Researcher: One target arginine meets both antibody chains at this site. The target is a DUF3243 domain-containing protein from Clostridiales Family XVII, Incertae Sedis.

Target: MAKGVPGSFRDLKSRTAEKLRKGENDVPEDVVEMGNSMLNAGVEPKSPQDRVAKRMWKNSGPREKEALAGMVTRMAKDDNEKS

Starting Fv: VH: EVQLVESGGGLVQPGGSLRLSCAASGFTFSDYGMNWVRQAPGKGLEWVGEIQNYKIALTTHYAESVKGRFTISRDDSKNSLYLQMNSLKTEDTAVYYCARAPDVFGLVLDPNRNVGPWGQGTTVTVSS VL: DIVMTQTPLSLSVTPGQPASISCKSSQSLKNLFGNSELNWVLQKPGQSPQRLIYEASNRDSGVPDRFSGSGSGTDFTLKISRVEAEDVGVYYCMQSYAWDTFGQGTKLEIK

The two are predicted to dock like this:
Amino acid sequence: MAKGVPGSFRDLKSRTAEKLRKGENDVPEDVVEMGNSMLNAGVEPKSPQDRVAKRMWKNSGPREKEALAGMVTRMAKDDNEKS
Amino acid sequence: EVQLVESGGGLVQPGGSLRLSCAASGFTFSDYGMNWVRQAPGKGLEWVGEIQNYKIALTTHYAESVKGRFTISRDDSKNSLYLQMNSLKTEDTAVYYCARAPDVFGLVLDPNRNVGPWGQGTTVTVSS
Amino acid sequence: DIVMTQTPLSLSVTPGQPASISCKSSQSLKNLFGNSELNWVLQKPGQSPQRLIYEASNRDSGVPDRFSGSGSGTDFTLKISRVEAEDVGVYYCMQSYAWDTFGQGTKLEIK
């Protein structure tokens, strides 16, 4: 059980959605930290979606990572509003 | 025509506050991230900070020299960008420009996306 | 932090002659798509800055084709094939990979 390191893209989204439900600040920054921690820990992709996400993150610069994190945060917000 | 017009500059004492505005027209403002850039007298250009568009959760970033003192915000319904400057120092004396931020991932389809205008600038003087 | 280094810092050119300005970054500016996030900005005397080039080599609308940008990764060049009097001003390179950082500027003057 790796604290603070998501095991998949689905896990990353779920943690992001939980942070939003708790009213945490700086959620997009937390998403960037989680994505970077997955790369640093060598998390193995579990699906084609995970493989694409890892490849995109590995090849992204800081501004691109922020844009991706913002999109993930908005997706998680939309998911919370639907449930 | 793409236009950016800064306003709100003036003379202020150290420790004071000032709010700058940037009025945008001629493009879909809500599709763009926006930058503040400044130029001290006789010096080069210095980036101040950026606010992203709503698709990227309106995230902000700041140069270390202004972090904690300056706040960027935007009101897409008024096509306006703002810079709230608190705890001003003499080193903040400059002409302040607003500009569109780079289009991350090339998702902006506005026909004016390849025009790089800056505003005319507004002068902030921080002096005793 | 990304450091942007321009050379030369000033340049004096006879009208009609070419000019070349170099910009080097302390790290690669290549984005996810392999494009370099390098911009060239001109500030003419008494005027606001204006962007000339984005993504190392793309001219903004209305920029004359005598301006050309080249380079990738860390090493970039702006060339003016035939300098005109209206080209006088300060040229900045600016990285937009990790937010924004400007070079020191290159002052172009006419001889």
């Amino acid at each position: 059980m790796a604290k603070g390191v998501p095991g998949s893209f689905r896990d990353l989204k779920s943690r992001t959605a939980e942070k939003l439900r708790k009213g945490e600040n700086d959620v997009p920054e937390d998403v960037v930290e989680m994505g970077n921690s997955m790369l640093n820990a060598g998390v193995e992709p579990k699906s084609p979606q995970d493989r694409v996400a890892k490849r995109m993150w590995k090849n992204s610069g800081p501004r691109e990572k922020e844009a991706l994190a913002g999109m993930v945060t908005r997706m998680a917000k939309d998911d919370n509003e639907k449930s | 025509e793409v236009q950016l017009v800064e306003s709100g500059g003036g003379l202020v004492q150290p420790g004071g506050s000032l709010r700058l505005s940037c009025a945008a027209s001629g493009f879909t403002f809500s599709d763009y991230g926006m930058n503040w850039v400044r130029q001290a007298p006789g010096k080069g250009l210095e980036w101040v900070g950026e606010i992203q568009n709503y698709k990227i959760a309106l995230t902000t970033h700041y140069a270390e020299s202004v972090k904690g003192r300056f706040t960027i915000s935007r009101d897409d319904s008024k096509n306006s960008l703002y810079l709230q400057m608190n705890s001003l120092k003499t080193e903040d004396t400059a002409v302040y420009y607003c500009a569109r931020a780079p289009d991350v991932f090339g998702l902006v389809l506005d026909p004016n996306r390849n025009v790089g205008p800056w505003g005319q600038g507004t002068t902030v003087t921080v002096s005793s | 932090d990304i450091v942007m280094t321009q050379t030369p810092l000033s340049l004096s050119v006879t009208p009609g002659q070419p000019a070349s300005i170099s910009c080097k970054s302390s790290q690669s500016l290549k984005n996810l798509f392999g494009n370099s996030e390098l911009n060239w900005v001109l500030q003419k005397p008494g005027q606001s800055p204006q962007r000339l080039i984005y993504e190392a080599s793309n001219r903004d609308s209305g920029v004359p084709d005598r301006f050309s940008g080249s380079g990738s990764g860390t090493d970039f060049t702006l060339k003016i094939s035939r300098v005109e009097a209206e080209d006088v001003g300060v040229y900045y390179c600016m990285q937009s990979y990790a937010w924004d950082t400007f070079g020191q500027g290159t002052k172009l003057e006419i001889k």

Modeller: That is Arg63, salt-bridged to heavy-chain Glu50 and light-chain Asp100, numbering each chain sequentially. All complexes here are modelled, and all outcomes are predicted rather than measured.

Researcher: Take heavy-chain Y54S with light-chain A98L. Tyr54 grazes target Arg74, and Ala98 rests against target Pro62. What happens?

Modeller: Predicted affinity decreases sharply, so the start remains the running best. No reliable pose emerges. Leucine may crowd Pro62, but either substitution could be responsible.

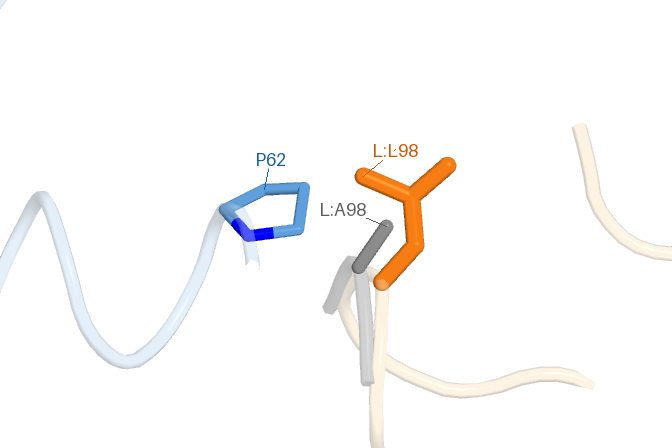
Light-chain A98L beside target Pro62, with the old side chain gray, the new one orange and the target blue. Throughout, dashed lines are the polar contacts of just the one model drawn; some don't hold up in repeat predictions, and the text doesn't count them.

Researcher: And heavy-chain I56M with light-chain S96Y? Ile56 contacts target Ala67, while Ser96 has a backbone hydrogen bond to target Arg63.

Modeller: That is inferior by the score and is dropped. The model cannot place it confidently, possibly because tyrosine needs too much room near Arg63.

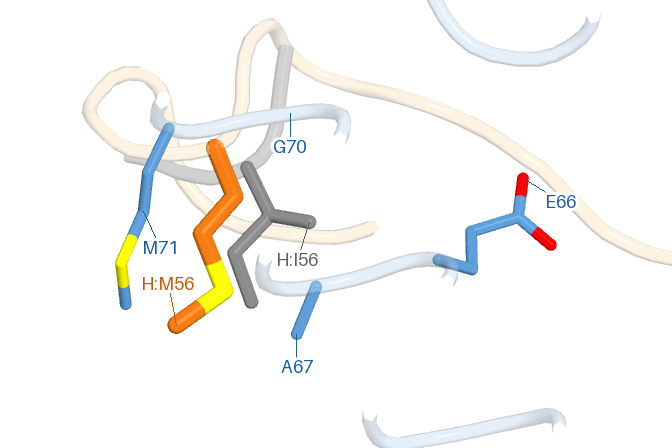
Heavy-chain I56M with target Glu66, Ala67, Gly70 and Met71.

Researcher: What about light-chain N31H/A98T? Asn31 brushes target Asn59 and Glu64, and Ala98 meets target Pro62.

Modeller: It comes out far behind the start in the prediction, without a dependable pose. Enlarging Ala98 is again a suspect.

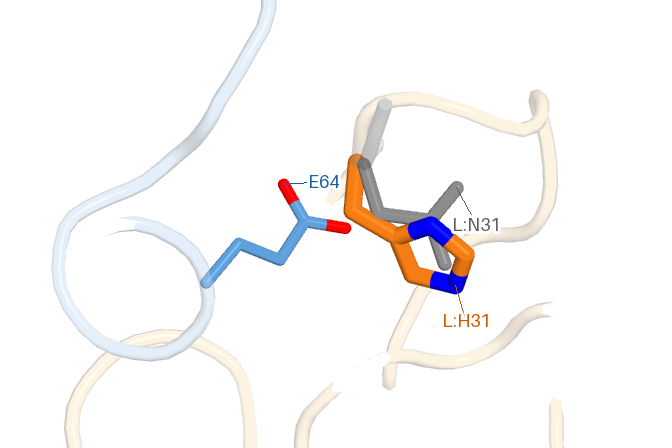
Light-chain N31H near target Glu64.

Researcher: Heavy-chain K55I with light-chain L32R? Lys55 skims target Gly70, Met71 and Arg74. Leu32 lies against target Met56 and Asn59, with a backbone hydrogen bond to Glu64.

Modeller: The pair is predicted to be strongly deleterious, so the start stays. Its placement is uncertain, but charged arginine may suit the nonpolar Met56 poorly.

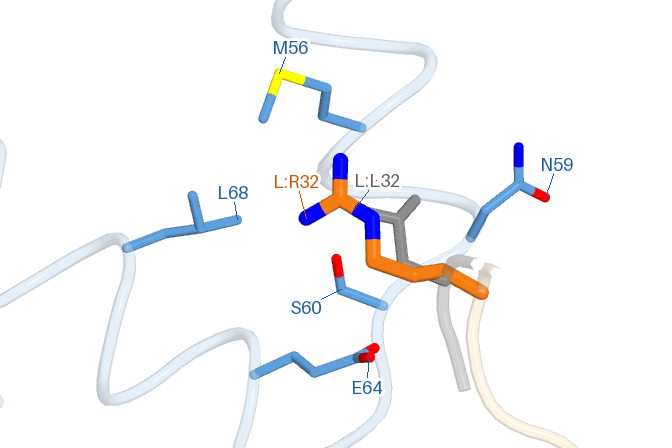
Light-chain L32R with target Met56, Asn59 and Glu64.

Researcher: How does heavy-chain I56L/F105L fare? Ile56 touches target Ala67, and Phe105 covers target Glu64, Ala67, Leu68 and Met71.

Modeller: Predicted affinity increases, making this the running best. Leu56 reaches both Ala67 and Met71, Leu105 keeps Ala67 and Leu68, and heavy-chain Ala57 gains target Thr73. The leucines may share this nonpolar helix face more comfortably, though neither earns separate credit.

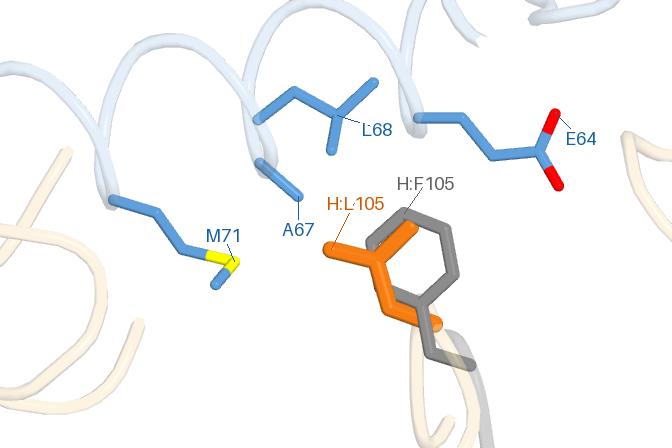
Heavy-chain F105L with target Glu64, Ala67, Leu68 and Met71.

Researcher: On that background, light-chain S96Y/A98W? Ser96 has its backbone bond to target Arg63, and Ala98 sits against Pro62.

Modeller: It is far inferior by the score and is discarded. No convincing pose forms, which suggests this loop lacks room for added rings.

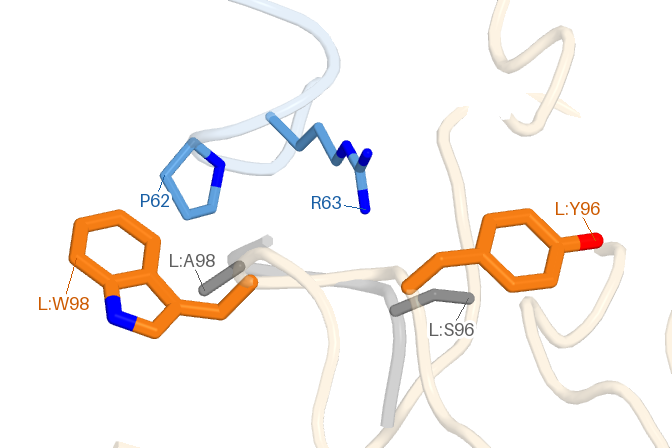
Light-chain S96Y/A98W near target Pro62 and Arg63.

Researcher: Consider heavy-chain L56V with light-chain Y97A. Leu56 contacts target Ala67 and Met71, and Tyr97 lies over target Gly61 and Pro62.

Modeller: Predicted affinity decreases, so neither is kept. Val56 trades Ala67 for Gly70, and Ala97 only grazes target Arg63. Neighbouring contacts shift, with light-chain Trp99 losing its backbone bond to Arg63. The smaller side chains probably fill the site less well.

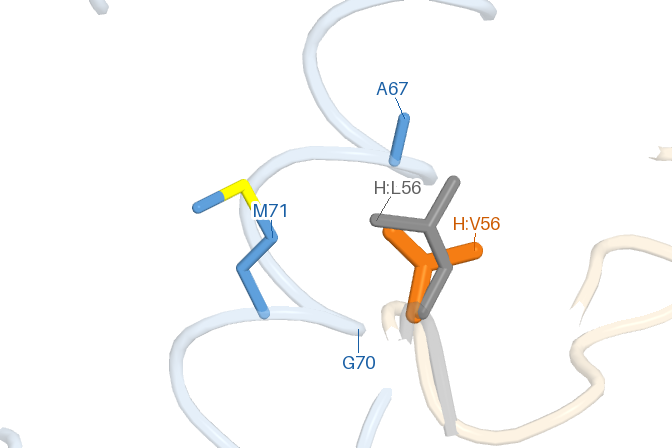
Heavy-chain L56V with target Ala67, Gly70 and Met71.

Researcher: Heavy-chain K55Q/L105M? Lys55 skims target Gly70, Met71 and Arg74, while Leu105 meets target Ala67 and Leu68.

Modeller: That is predicted to be neutral, leaving the running best unchanged. Both replacements keep those contacts, so methionine seems an adequate stand-in. Heavy-chain Tyr54 gains packing and a hydrogen bond with Arg74, without evident benefit.

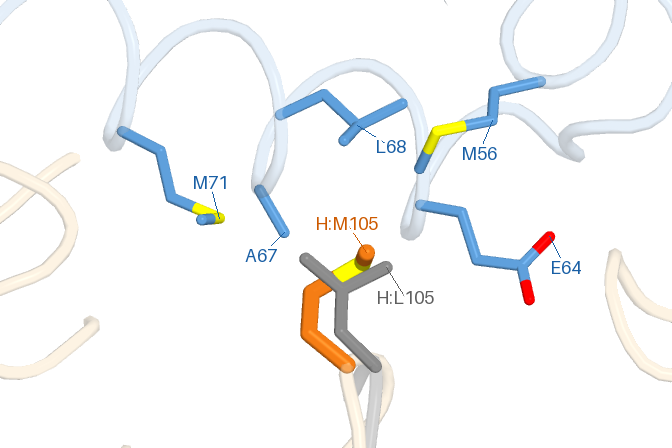
Heavy-chain L105M with target Ala67, Leu68 and Met71.

Researcher: And heavy-chain Y54E/K55Q? Both old residues lightly touch target Arg74, and Lys55 also brushes Gly70 and Met71.

Modeller: It comes out ahead in the prediction and becomes the running best. Glu54 forms a salt bridge with Arg74, Gln55 stays peripheral, and heavy-chain Leu107 gains target Met71. Since K55Q also appears in the neutral design, the charge pair is the likelier cause.

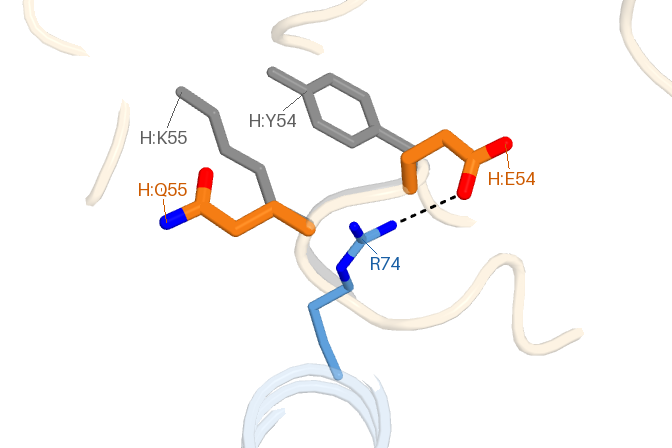
Heavy-chain Y54E/K55Q near target Arg74.

Researcher: What of heavy-chain Q55I with light-chain S96D? Gln55 grazes target Gly70, Met71 and Arg74, and Ser96 makes the backbone bond to Arg63.

Modeller: Predicted affinity decreases greatly, and both are dropped. Those contacts persist, but hydrogen bonds vanish between heavy-chain His61 and target Glu66, and between light-chain Trp99 and Arg63. Another carboxylate may disturb the arrangement around the arginine.

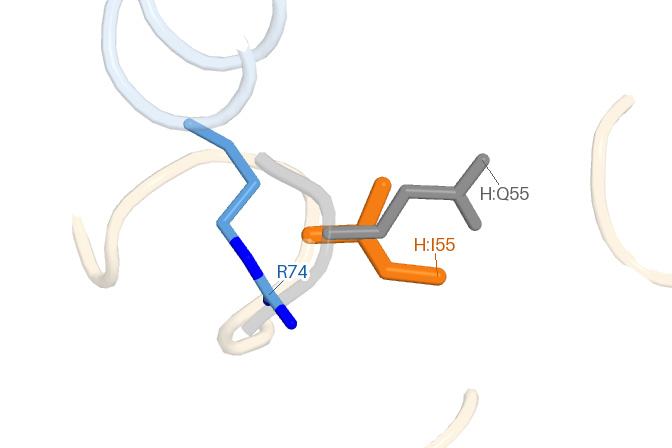
Heavy-chain Q55I near target Arg74.

Researcher: Heavy-chain L56W with light-chain S96Y? Leu56 rests on target Ala67 and Met71, and Ser96 bonds to Arg63.

Modeller: This comes out far behind the running best in the prediction, with no trustworthy pose. Every design containing Tyr96 shares that problem, although tryptophan's bulk may contribute.

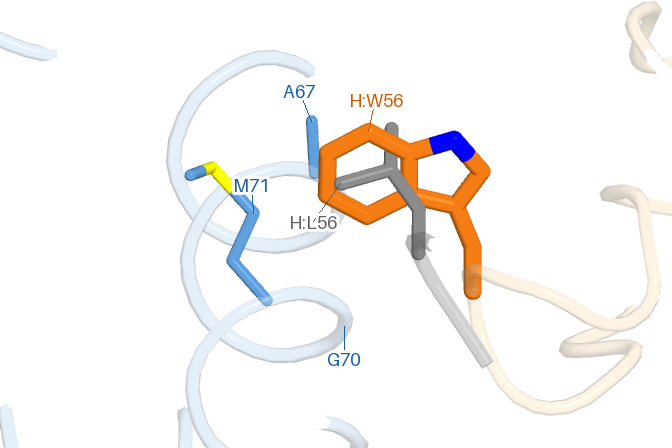
Heavy-chain L56W with target Ala67, Gly70 and Met71.

Researcher: How about heavy-chain Q52N/D110E/G116A? None of those residues steadily touches the target.

Modeller: It is superior by the score and takes over as the running best. The replacements make no steady target contact either, so contacts do not explain the gain. An effect on loop shape is possible.

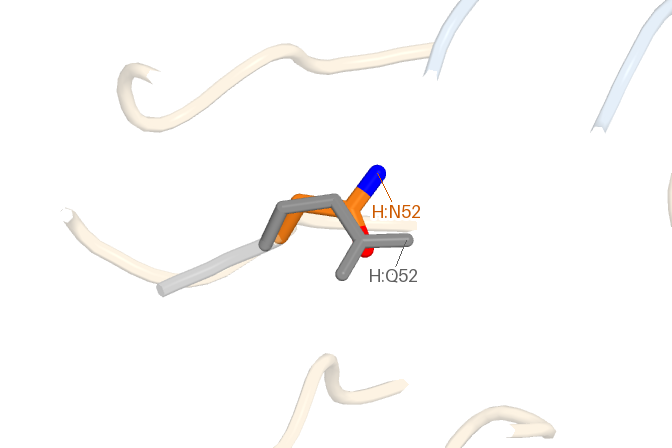
Heavy-chain Q52N, with no target residue close enough to draw.

Researcher: Heavy-chain E50P/A101Y? Glu50 pairs with target Arg63 but sits near the like-charged Glu66. Ala101 hardly reaches Arg63.

Modeller: The design is predicted to be strongly deleterious and is set aside. Tyr101 packs against Arg63 and hydrogen-bonds to it, but Pro50 makes no steady contact. Heavy-chain His61 and light-chain Trp99 lose their hydrogen bonds too. Tyrosine probably cannot replace the salt bridge and its surrounding network.

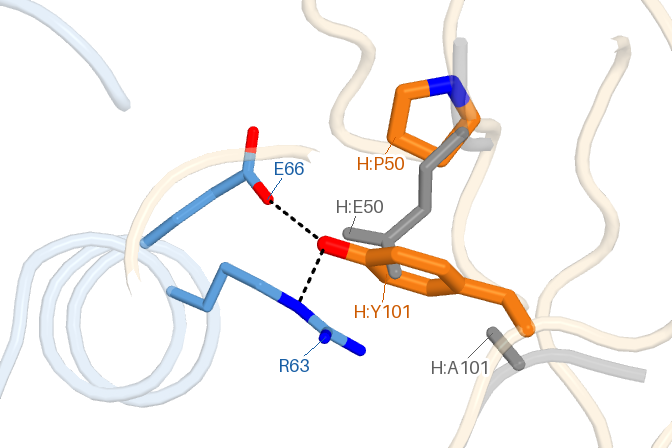
Heavy-chain E50P/A101Y with target Arg63 and Glu66.

Researcher: And heavy-chain A57H/T59N/V104Y? On the target, Ala57 meets Gly70 and Thr73, Thr59 meets Pro28 and Glu66, and Val104 meets Arg63 and Glu64.

Modeller: By the score, it is far inferior to the running best. His57 adds Pro28, Asn59 bonds to Glu66's backbone, and Tyr104 hydrogen-bonds to Arg63 but leaves Glu64. Heavy-chain His61 loses its bond, heavy-chain Pro102 leaves Arg63, and light-chain Glu37 approaches the like-charged Glu64. That rearrangement may outweigh the new bonds.

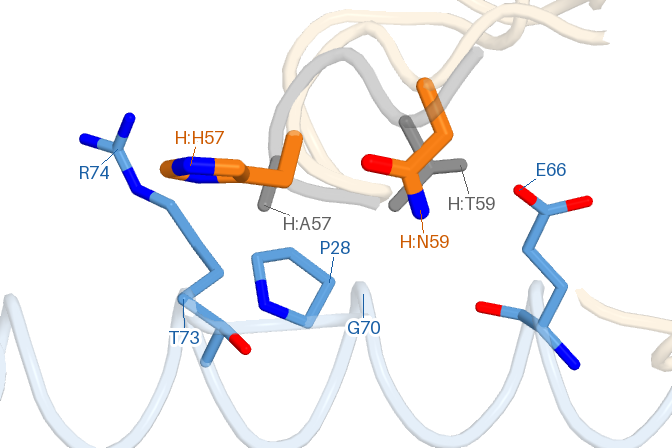
Heavy-chain A57H/T59N with target Pro28, Glu66, Gly70 and Thr73.

Researcher: Heavy-chain V104H with light-chain Y97M? Val104 contacts target Arg63 and Glu64, and Tyr97 covers target Gly61 and Pro62.

Modeller: Predicted affinity decreases steeply, so neither carries forward. His104 hydrogen-bonds to Arg63 but leaves Glu64, while Met97 loses Pro62 and gains a backbone bond with Arg63. The His61, Pro102 and Glu37 changes recur in the antibody, suggesting that a ring at heavy-chain 104 distorts the site.

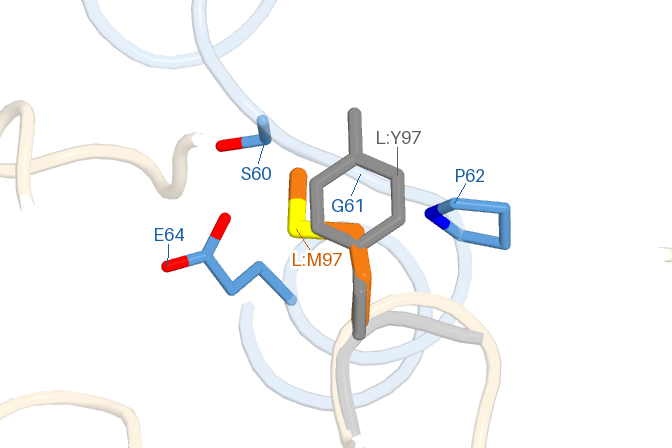
Light-chain Y97M with target Ser60, Gly61, Pro62 and Glu64.

Researcher: Which design is best overall?

Modeller: The one with heavy-chain Q52N/Y54E/K55Q/I56L/F105L/D110E/G116A and the original light chain. It comes out far ahead of the start in the prediction, with a moderately confident interface.

Sequence: VH: EVQLVESGGGLVQPGGSLRLSCAASGFTFSDYGMNWVRQAPGKGLEWVGEINNEQLALTTHYAESVKGRFTISRDDSKNSLYLQMNSLKTEDTAVYYCARAPDVLGLVLEPNRNVAPWGQGTTVTVSS VL: DIVMTQTPLSLSVTPGQPASISCKSSQSLKNLFGNSELNWVLQKPGQSPQRLIYEASNRDSGVPDRFSGSGSGTDFTLKISRVEAEDVGVYYCMQSYAWDTFGQGTKLEIK

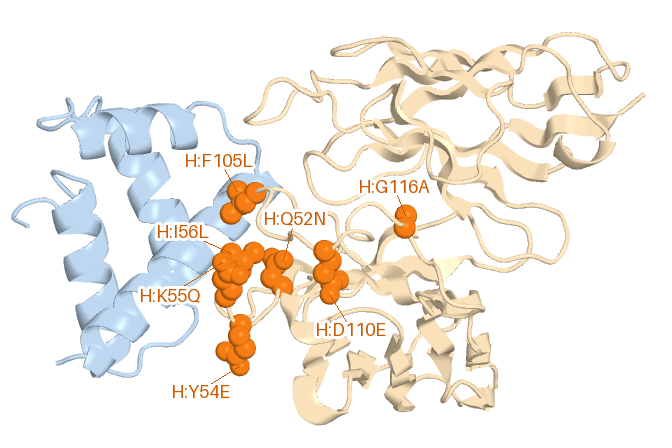
The final complex, with the target pale blue, the binder pale orange and substituted side chains as orange spheres.

Researcher: What does this target want from a binder?

Modeller: The predictions favor holding target Arg63 with acidic heavy-chain Glu50 and light-chain Asp100, supported by compact heavy-chain Pro102 and Val104 and by backbone bonds from light-chain Ser96 and Trp99. They favor aliphatic side chains at heavy-chain 56, 105 and 107 against target Ala67, Leu68 and Met71, an acid at heavy-chain 54 facing Arg74, and an intact bond from heavy-chain His61 to Glu66.

They also favor keeping light-chain Leu32 and Tyr97 for packing, and avoiding larger residues at light-chain 96 and 98 or rings at heavy-chain 104, even when these add hydrogen bonds. Because the substitutions come in combinations, each single-position preference remains an inference.